Side-chain edits in a minibinder against a DUF1330 domain-containing protein

The site on this gammaproteobacterial DUF1330 domain-containing protein posed a problem of mixed chemistry. Nonpolar side chains lay beside charged ones across helix, strand and loop, so a binder had to cover an oily surface while accommodating polar groups. All structures and changes in binding described here were computed, and none was checked by measurement.

Target sequence: MGQITVKDYPEYIDKYGMPVASLVTKYGGEFLVASRSAEELEGEWYGNWTVVVRFPSKDAALAFYNSTEYAPLLDARTNKLSNGGNLVIVEGLHHMLYPNK

Starting binder, 66 residues: SHARELRRLLREARRVARGDLQAELLARFIAMTATELFEGGDDPREVLRLLRKHIRIARAEVRARQ

Predicted structure:
Amino acid sequence: MGQITVKDYPEYIDKYGMPVASLVTKYGGEFLVASRSAEELEGEWYGNWTVVVRFPSKDAALAFYNSTEYAPLLDARTNKLSNGGNLVIVEGLHHMLYPNK
Amino acid sequence: SHARELRRLLREARRVARGDLQAELLARFIAMTATELFEGGDDPREVLRLLRKHIRIARAEVRARQ
């Protein structure tokens, strides 16, 4: 699960989103949410882009995150394509949530 | 119109991906995100260009796996 402050949405999807969507499938990942339209009901929601990725396990999510293939995408997201964000892995009742940012 | 072209490209993405599990997952991702960007007011020309690019990539990848 993740909250990102995206600079330019088409460039972000082109340079980061699509390559990551391809890569997560190799680890059994599937995007459940990718949206700019989170509505605040209580508290503060950070960023302008919200993602939820389901992995078959926490270990699969970590293997993706720590992969050699993800490292340059992580660098591009943090240093060029966004102005910050938060990523977490959460154990689910029926699925693992891993924000892809 | 840009909206009509968007719908055409989304149909093409699904057609290109048919029968290839990985391609079908990516087609769903691009359909979701392209629609989100288009309806959210991003430049429709940029959204369509992005979609065309990734359809080309998907076609090449499906072909390579056949």
């Amino acid at each position: 699960m993740g909250q990102i402050t995206v600079k330019d949405y088409p460039e972000y999807i082109d340079k980061y989103g699509m390559p990551v969507a391809s890569l997560v499938t190799k680890y059994g990942g599937e995007f459940l949410v990718a949206s700019r339209s989170a509505e605040e009901l209580e508290g503060e929601w950070y960023g302008n882009w919200t993602v939820v990725v389901r992995f078959p396990s926490k270990d699969a999510a970590l293997a993706f995150y720590n992969s050699t293939e993800y490292a340059p995408l992580l660098d591009a997201r943090t240093n060029k394509l966004s102005n910050g964000g938060n990523l977490v892995i959460v154990e689910g009742l029926h699925h693992m949530l891993y924000p892809n940012k | 119109s840009h909206a009509r072209e968007l719908r055409r490209l989304l149909r093409e993405a699904r057609r290109v991906a048919r029968g290839d599990l990985q391609a079908e997952l990516l087609a769903r991702f691009i359909a979701m995100t392209a629609t989100e960007l288009f309806e959210g007011g991003d430049d429709p020309r940029e959204v369509l260009r992005l979609l065309r690019k990734h359809i080309r990539i998907a076609r090449a990848e499906v072909r390579a796996r056949q």

The binder faced the site with its second and third helices and the loop between them. Each round edited the current lead, initially this starting design, and was judged against it.

Round 1 changed E to Y at position 36, in the second helix. The glutamate had hydrogen-bonded to target S35 and the R36 backbone and rested against W49. For this variant, predicted affinity fell. The tyrosine lay against target A34 and S35 without either hydrogen bond, suggesting that a bulky ring was a poor substitute for a carboxylate beside this polar stretch.

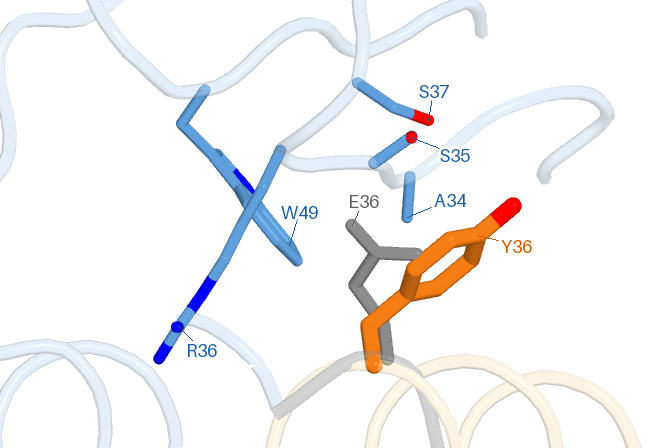
E to Y at binder position 36 near target S35, R36 and W49, with the old side chain gray, the new one orange and target residues blue. The close-ups each come from a single predicted structure, whose polar contacts are dashed; the text goes by what most predictions agree on, which may be fewer bonds.

Round 2 changed E to D at position 36 and D to G at loop position 42. Binder E36 had engaged target S35, R36 and W49, while D42 had touched Y9 and P10 and formed a salt bridge with R36. Together the edits yielded a much looser binder in the prediction. No reliable bound arrangement emerged. Shortening one acid and removing the other may have undermined the hold on target R36, but their effects could not be separated.

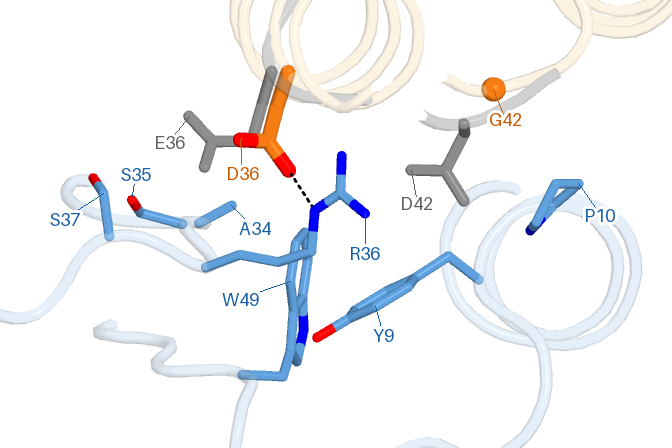
E to D at position 36 and D to G at position 42, with target Y9, P10, S35, R36 and W49.

Round 3 changed H to F at position 54, in the third helix, where histidine had hydrogen-bonded to target D14 and touched M18. The edit was expected to weaken binding. Phenylalanine only grazed M18 and could offer D14 no hydrogen bond, the likely cost. A new salt bridge from binder R49 to D14 apparently did not compensate.

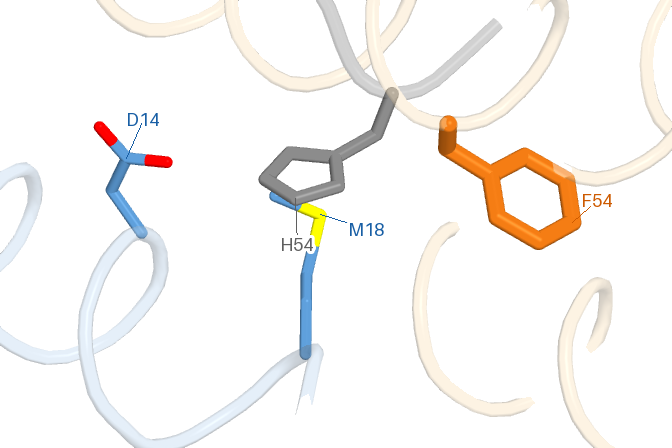
H to F at position 54, with target D14 and M18.

Round 4 changed F to Y at position 29, in the second helix, whose ring had sat against target G17, M18, A21 and F31. According to the model, the edit likely enhanced binding, and the variant became the current lead. Tyrosine kept those contacts and added a hydrogen bond to the G17 backbone, while binder M32 reached target V33 and A34. The hydroxyl probably supplied a polar anchor without sacrificing the ring's fit.

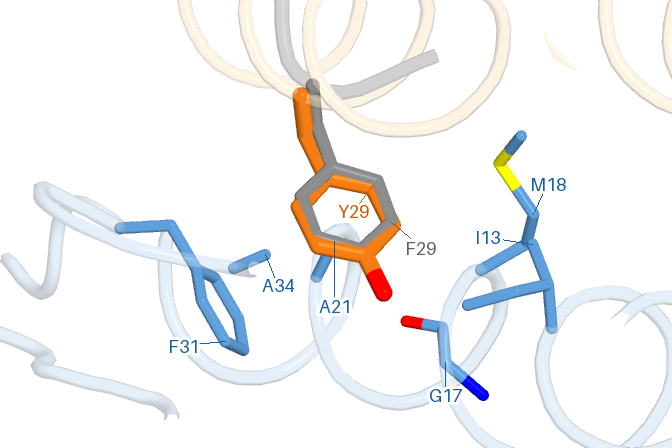
F to Y at position 29, with target G17, M18, A21 and F31.

Round 5 changed D to E at position 42 and H to F at position 54. The aspartate had touched target P10 and paired with R36; the histidine had touched M18 and hydrogen-bonded to both the side chain and backbone of D14. Predicted affinity dropped relative to the current lead. Binder E42 kept the salt bridge and shifted toward target Y9, whereas F54 lost the bonds to D14, making it the more plausible liability.

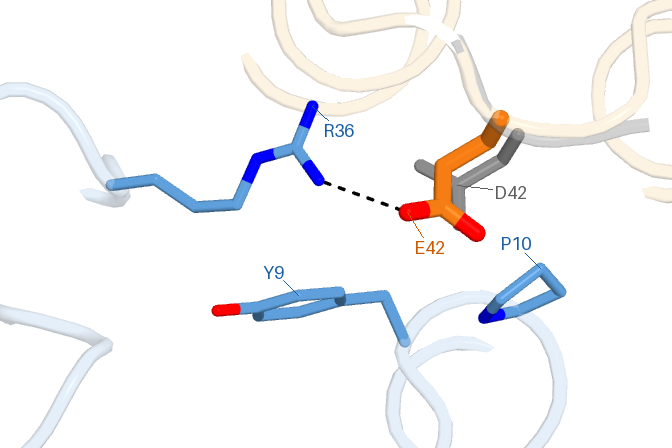
D to E at position 42, with target Y9, P10 and R36.

Round 6 made H to F at position 54 alone, replacing the same partner of target D14 and M18, now with binder Y29 present. It yielded a far looser modelled binder. The ring again merely brushed M18 and left D14 without the histidine's hydrogen bonds. The loss exceeded that in round 5, hinting that E42 had softened it there.

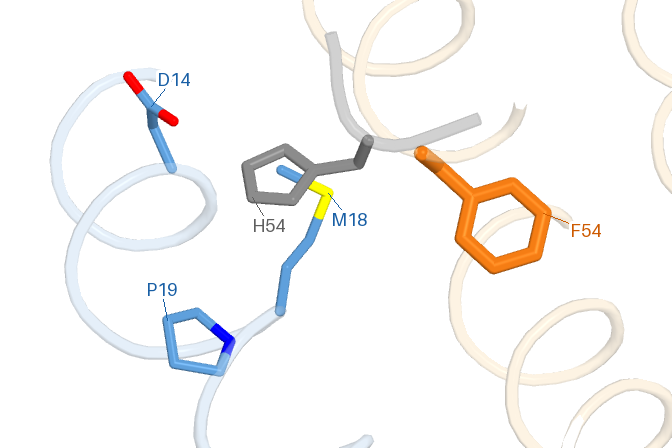
H to F at position 54, with target D14, M18 and P19.

Round 7 changed H to L at position 54, again removing the imidazole that bridged target D14 and M18. This was expected to weaken binding greatly. Leucine did rest against M18, as did binder I57, but it could not hydrogen-bond to D14. Nonpolar contact thus seemed unable to replace the polar interaction.

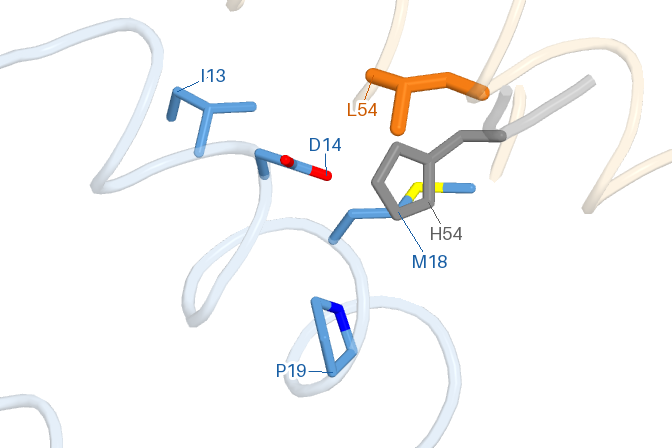
H to L at position 54, with target I13, D14, M18 and P19.

Round 8 combined H to F at position 54 with A to V at position 58. The histidine had engaged target D14 and M18, while the alanine, further along the third helix, had no consistent contact. The model indicated that the pair likely diminished binding by a large margin. Binder V58 remained out of contact, and F54 now lay against both D14 and M18. Its inability to hydrogen-bond was still the simplest explanation.

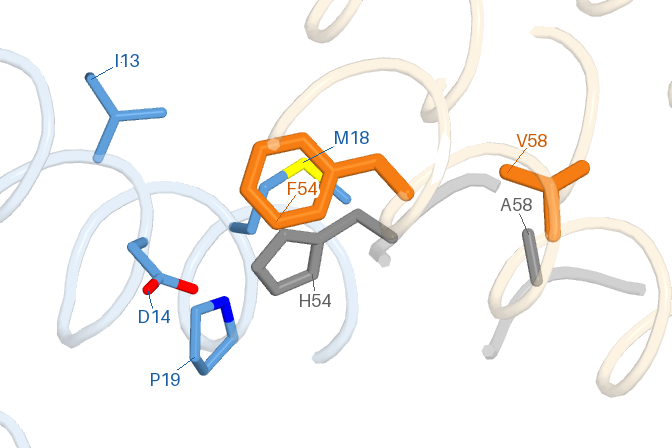
H to F at position 54 and A to V at position 58, with target D14 and M18.

Round 9 changed T to I at position 33, E to D at position 36 and E to Q at position 61. Binder T33 had touched target I13, E36 had met S35, W49 and the R36 backbone, and E61 had skimmed S22. For this variant, computed affinity fell sharply. Yet binder I33 added contacts with target M18 and W49, D36 formed a salt bridge with R36, and Q61 still skimmed S22. Although binder G40 lost its backbone hydrogen bond to R36, the contacts did not explain so large a decline.

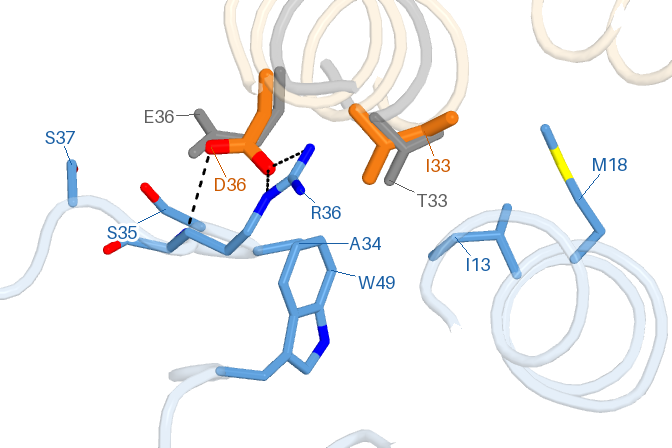
E to D at position 36 and T to I at position 33, with target I13, M18, S35, R36 and W49.

Round 10 changed A to M at position 34, in the second helix, and D to E at position 42. The alanine had made no lasting contact, and the aspartate had engaged target P10 and R36. The pair yielded a tighter predicted binder, which became the current lead. Binder M34 lightly touched target I13 and M18, and E42 kept the aspartate's contacts, while Y29 and G40 lost their hydrogen bonds to the target. Extra nonpolar coverage or the longer acid may have helped, but the contacts offered no clear account.

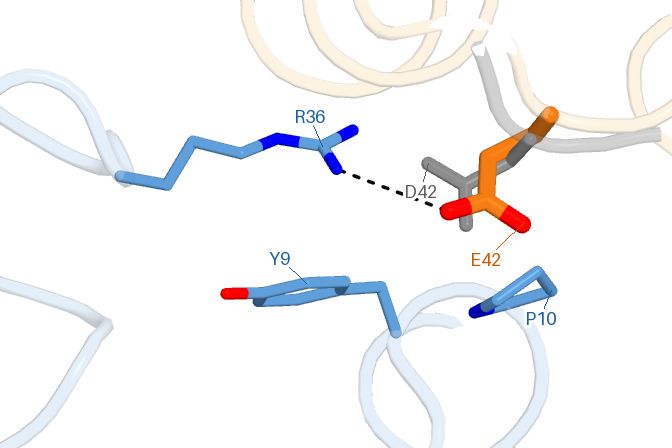
D to E at position 42, with target Y9, P10 and R36.

Round 11 changed L to R at position 25, L to M at position 26 and G to D at loop position 41. In the second helix, L25 had touched target T25 and E30, and L26 had touched A21; G41 had no regular partner. The combination was expected to improve binding and was carried forward as the current lead. Binder R25 formed a salt bridge with target E30 and a hydrogen bond to the G28 backbone, M26 spread across M18, A21 and S22, and D41 stayed clear. Binder Y29 also regained its bond to target G17. Charge pairing and broader coverage were both plausible contributors, though no edit was isolated.

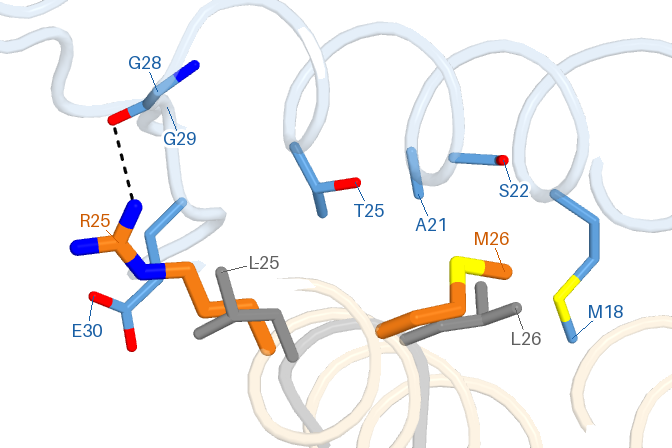
L to R at position 25 and L to M at position 26, with target M18, A21, S22, G28 and E30.

Round 12 changed T to Y at position 33, where threonine had nestled against target I13 and W49. By the model's account, this likely diminished binding severely. Tyrosine additionally reached target G17, M18 and A34, but binder R25 lost its interactions with G28 and E30. The large ring may have shifted the helix enough to break that distant anchor.

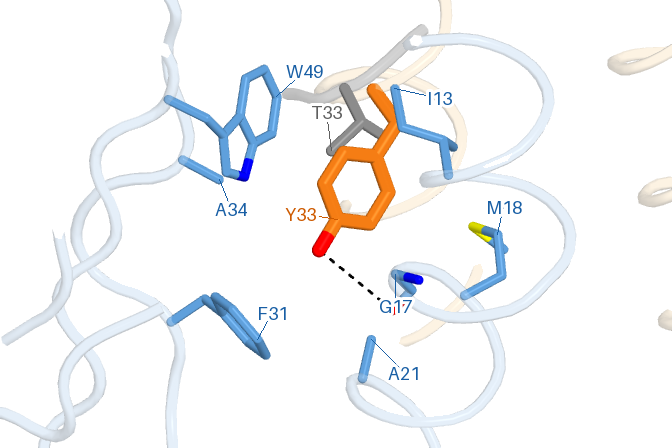
T to Y at position 33, with target I13, G17, M18, A34 and W49.

Round 13 changed L to F at position 50, in the third helix, where leucine had contacted target P10 and D14. Affinity was predicted to fall. Phenylalanine touched the same residues, so the contacts left the result unexplained; a rigid ring may simply have fitted less well.

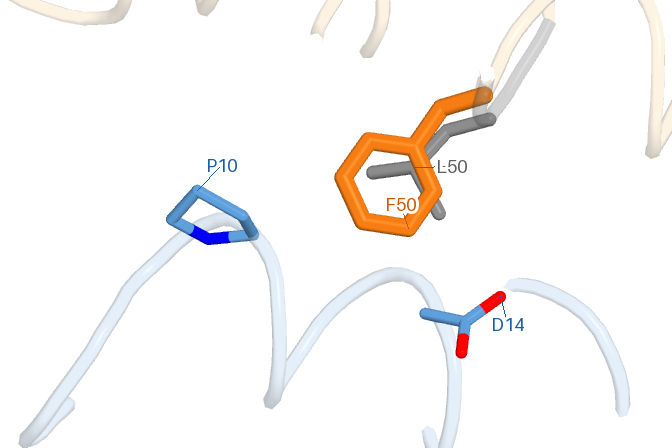
L to F at position 50, with target P10 and D14.

Round 14 changed Y to T at position 29, M to R at position 32 and L to I at position 37. Binder Y29 had occupied the patch around target G17 and F31, M32 had lain against target L32 and V33, and L37 had covered Y9, P10 and I13. These edits yielded a much looser computed binder. The model could not place it with confidence. Removing the ring, putting a charge against nonpolar strand residues or introducing beta-branching into the helix could each have contributed.

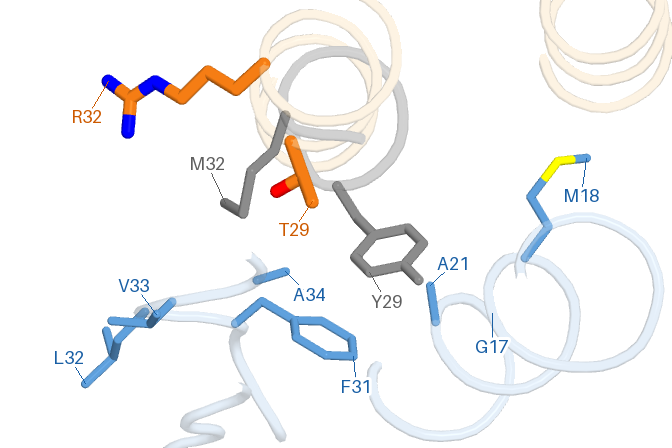
Y to T at position 29 and M to R at position 32, with target G17, F31, L32 and V33.

Round 15 changed R to M at position 25, L to M at position 37 and E to L at position 42. Binder R25 had engaged target G28 and E30, L37 had touched Y9, P10 and I13, and E42 had met P10 and R36. The set was expected to weaken binding substantially. Binder M37 kept the leucine's partners, while M25 and L42 retained surface contact but lost their salt bridges. Those lost charge pairs were the likeliest cause, although the edits were not separated.

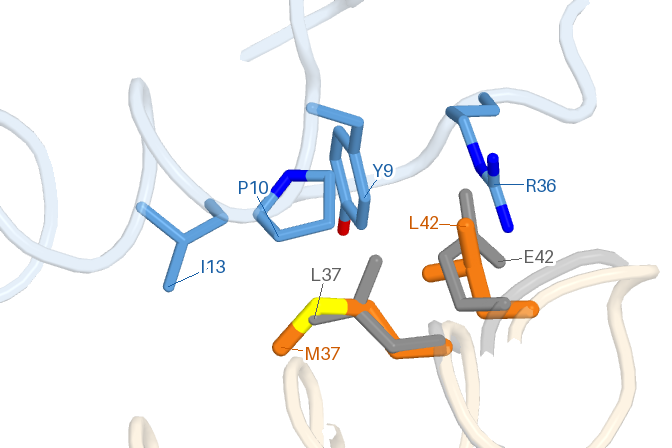
L to M at position 37 and E to L at position 42, with target Y9, P10, I13 and R36.

Round 16 changed Q to E at position 22, M to L at position 26 and Y to F at position 29. Binder Q22 had touched target T25, M26 had spanned M18, A21 and S22, and Y29 had hydrogen-bonded to G17 amid its ring contacts. The model suggested that the edits likely diminished binding. Binder E22 still touched target T25, but L26 reached only A21, and F29 lost the hydrogen bond and contact with A34. This agreed with rounds 4 and 11 without singling out one edit.

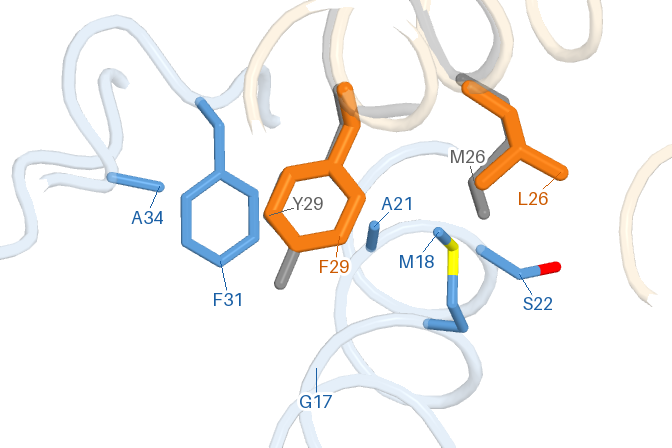
Y to F at position 29 and M to L at position 26, with target G17, M18, A21, S22 and A34.

The best design overall came from round 11. It carried R25, M26, Y29, M34, D41 and E42, and was predicted to bind far better than the starting design, with a confidently modelled interface.

Final binder: SHARELRRLLREARRVARGDLQAERMARYIAMTMTELFEGDEDPREVLRLLRKHIRIARAEVRARQ

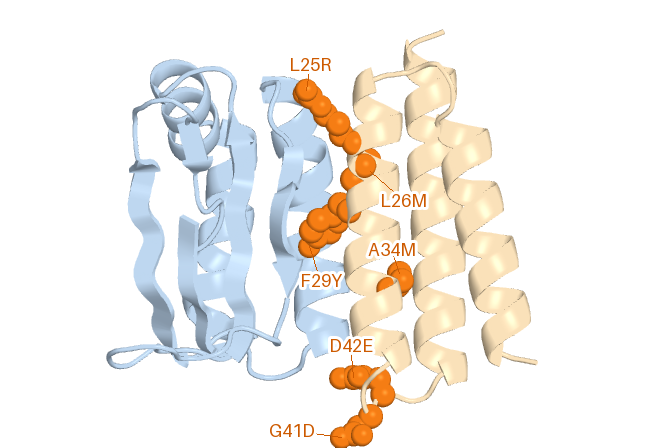
The whole final complex, with the target pale blue, the binder pale orange and side chains that differ from the start as orange spheres.

Overall, the predictions favored a nonpolar center flanked by matched polar groups. The best-supported choices were tyrosine at binder position 29, covering target M18, A21 and F31 while bonding to the G17 backbone, and histidine at 54, hydrogen-bonding to target D14. Glutamate at 36 and an acid at 42 suited the region around target R36, while arginine at 25, alongside binder R28, complemented target E30. Methionines at 26 and 34 against target M18, methionine at 32 against the strand and leucine at 37 over Y9, P10 and I13 completed the surface. The evidence at 25, 26, 32, 34, 37 and 42 came only from combined edits. The predictions disfavored nonpolar replacements at 54, variants that stripped the flanking salt bridges, and aromatic rings in place of binder T33, E36 or L50, even where a ring touched more of the target.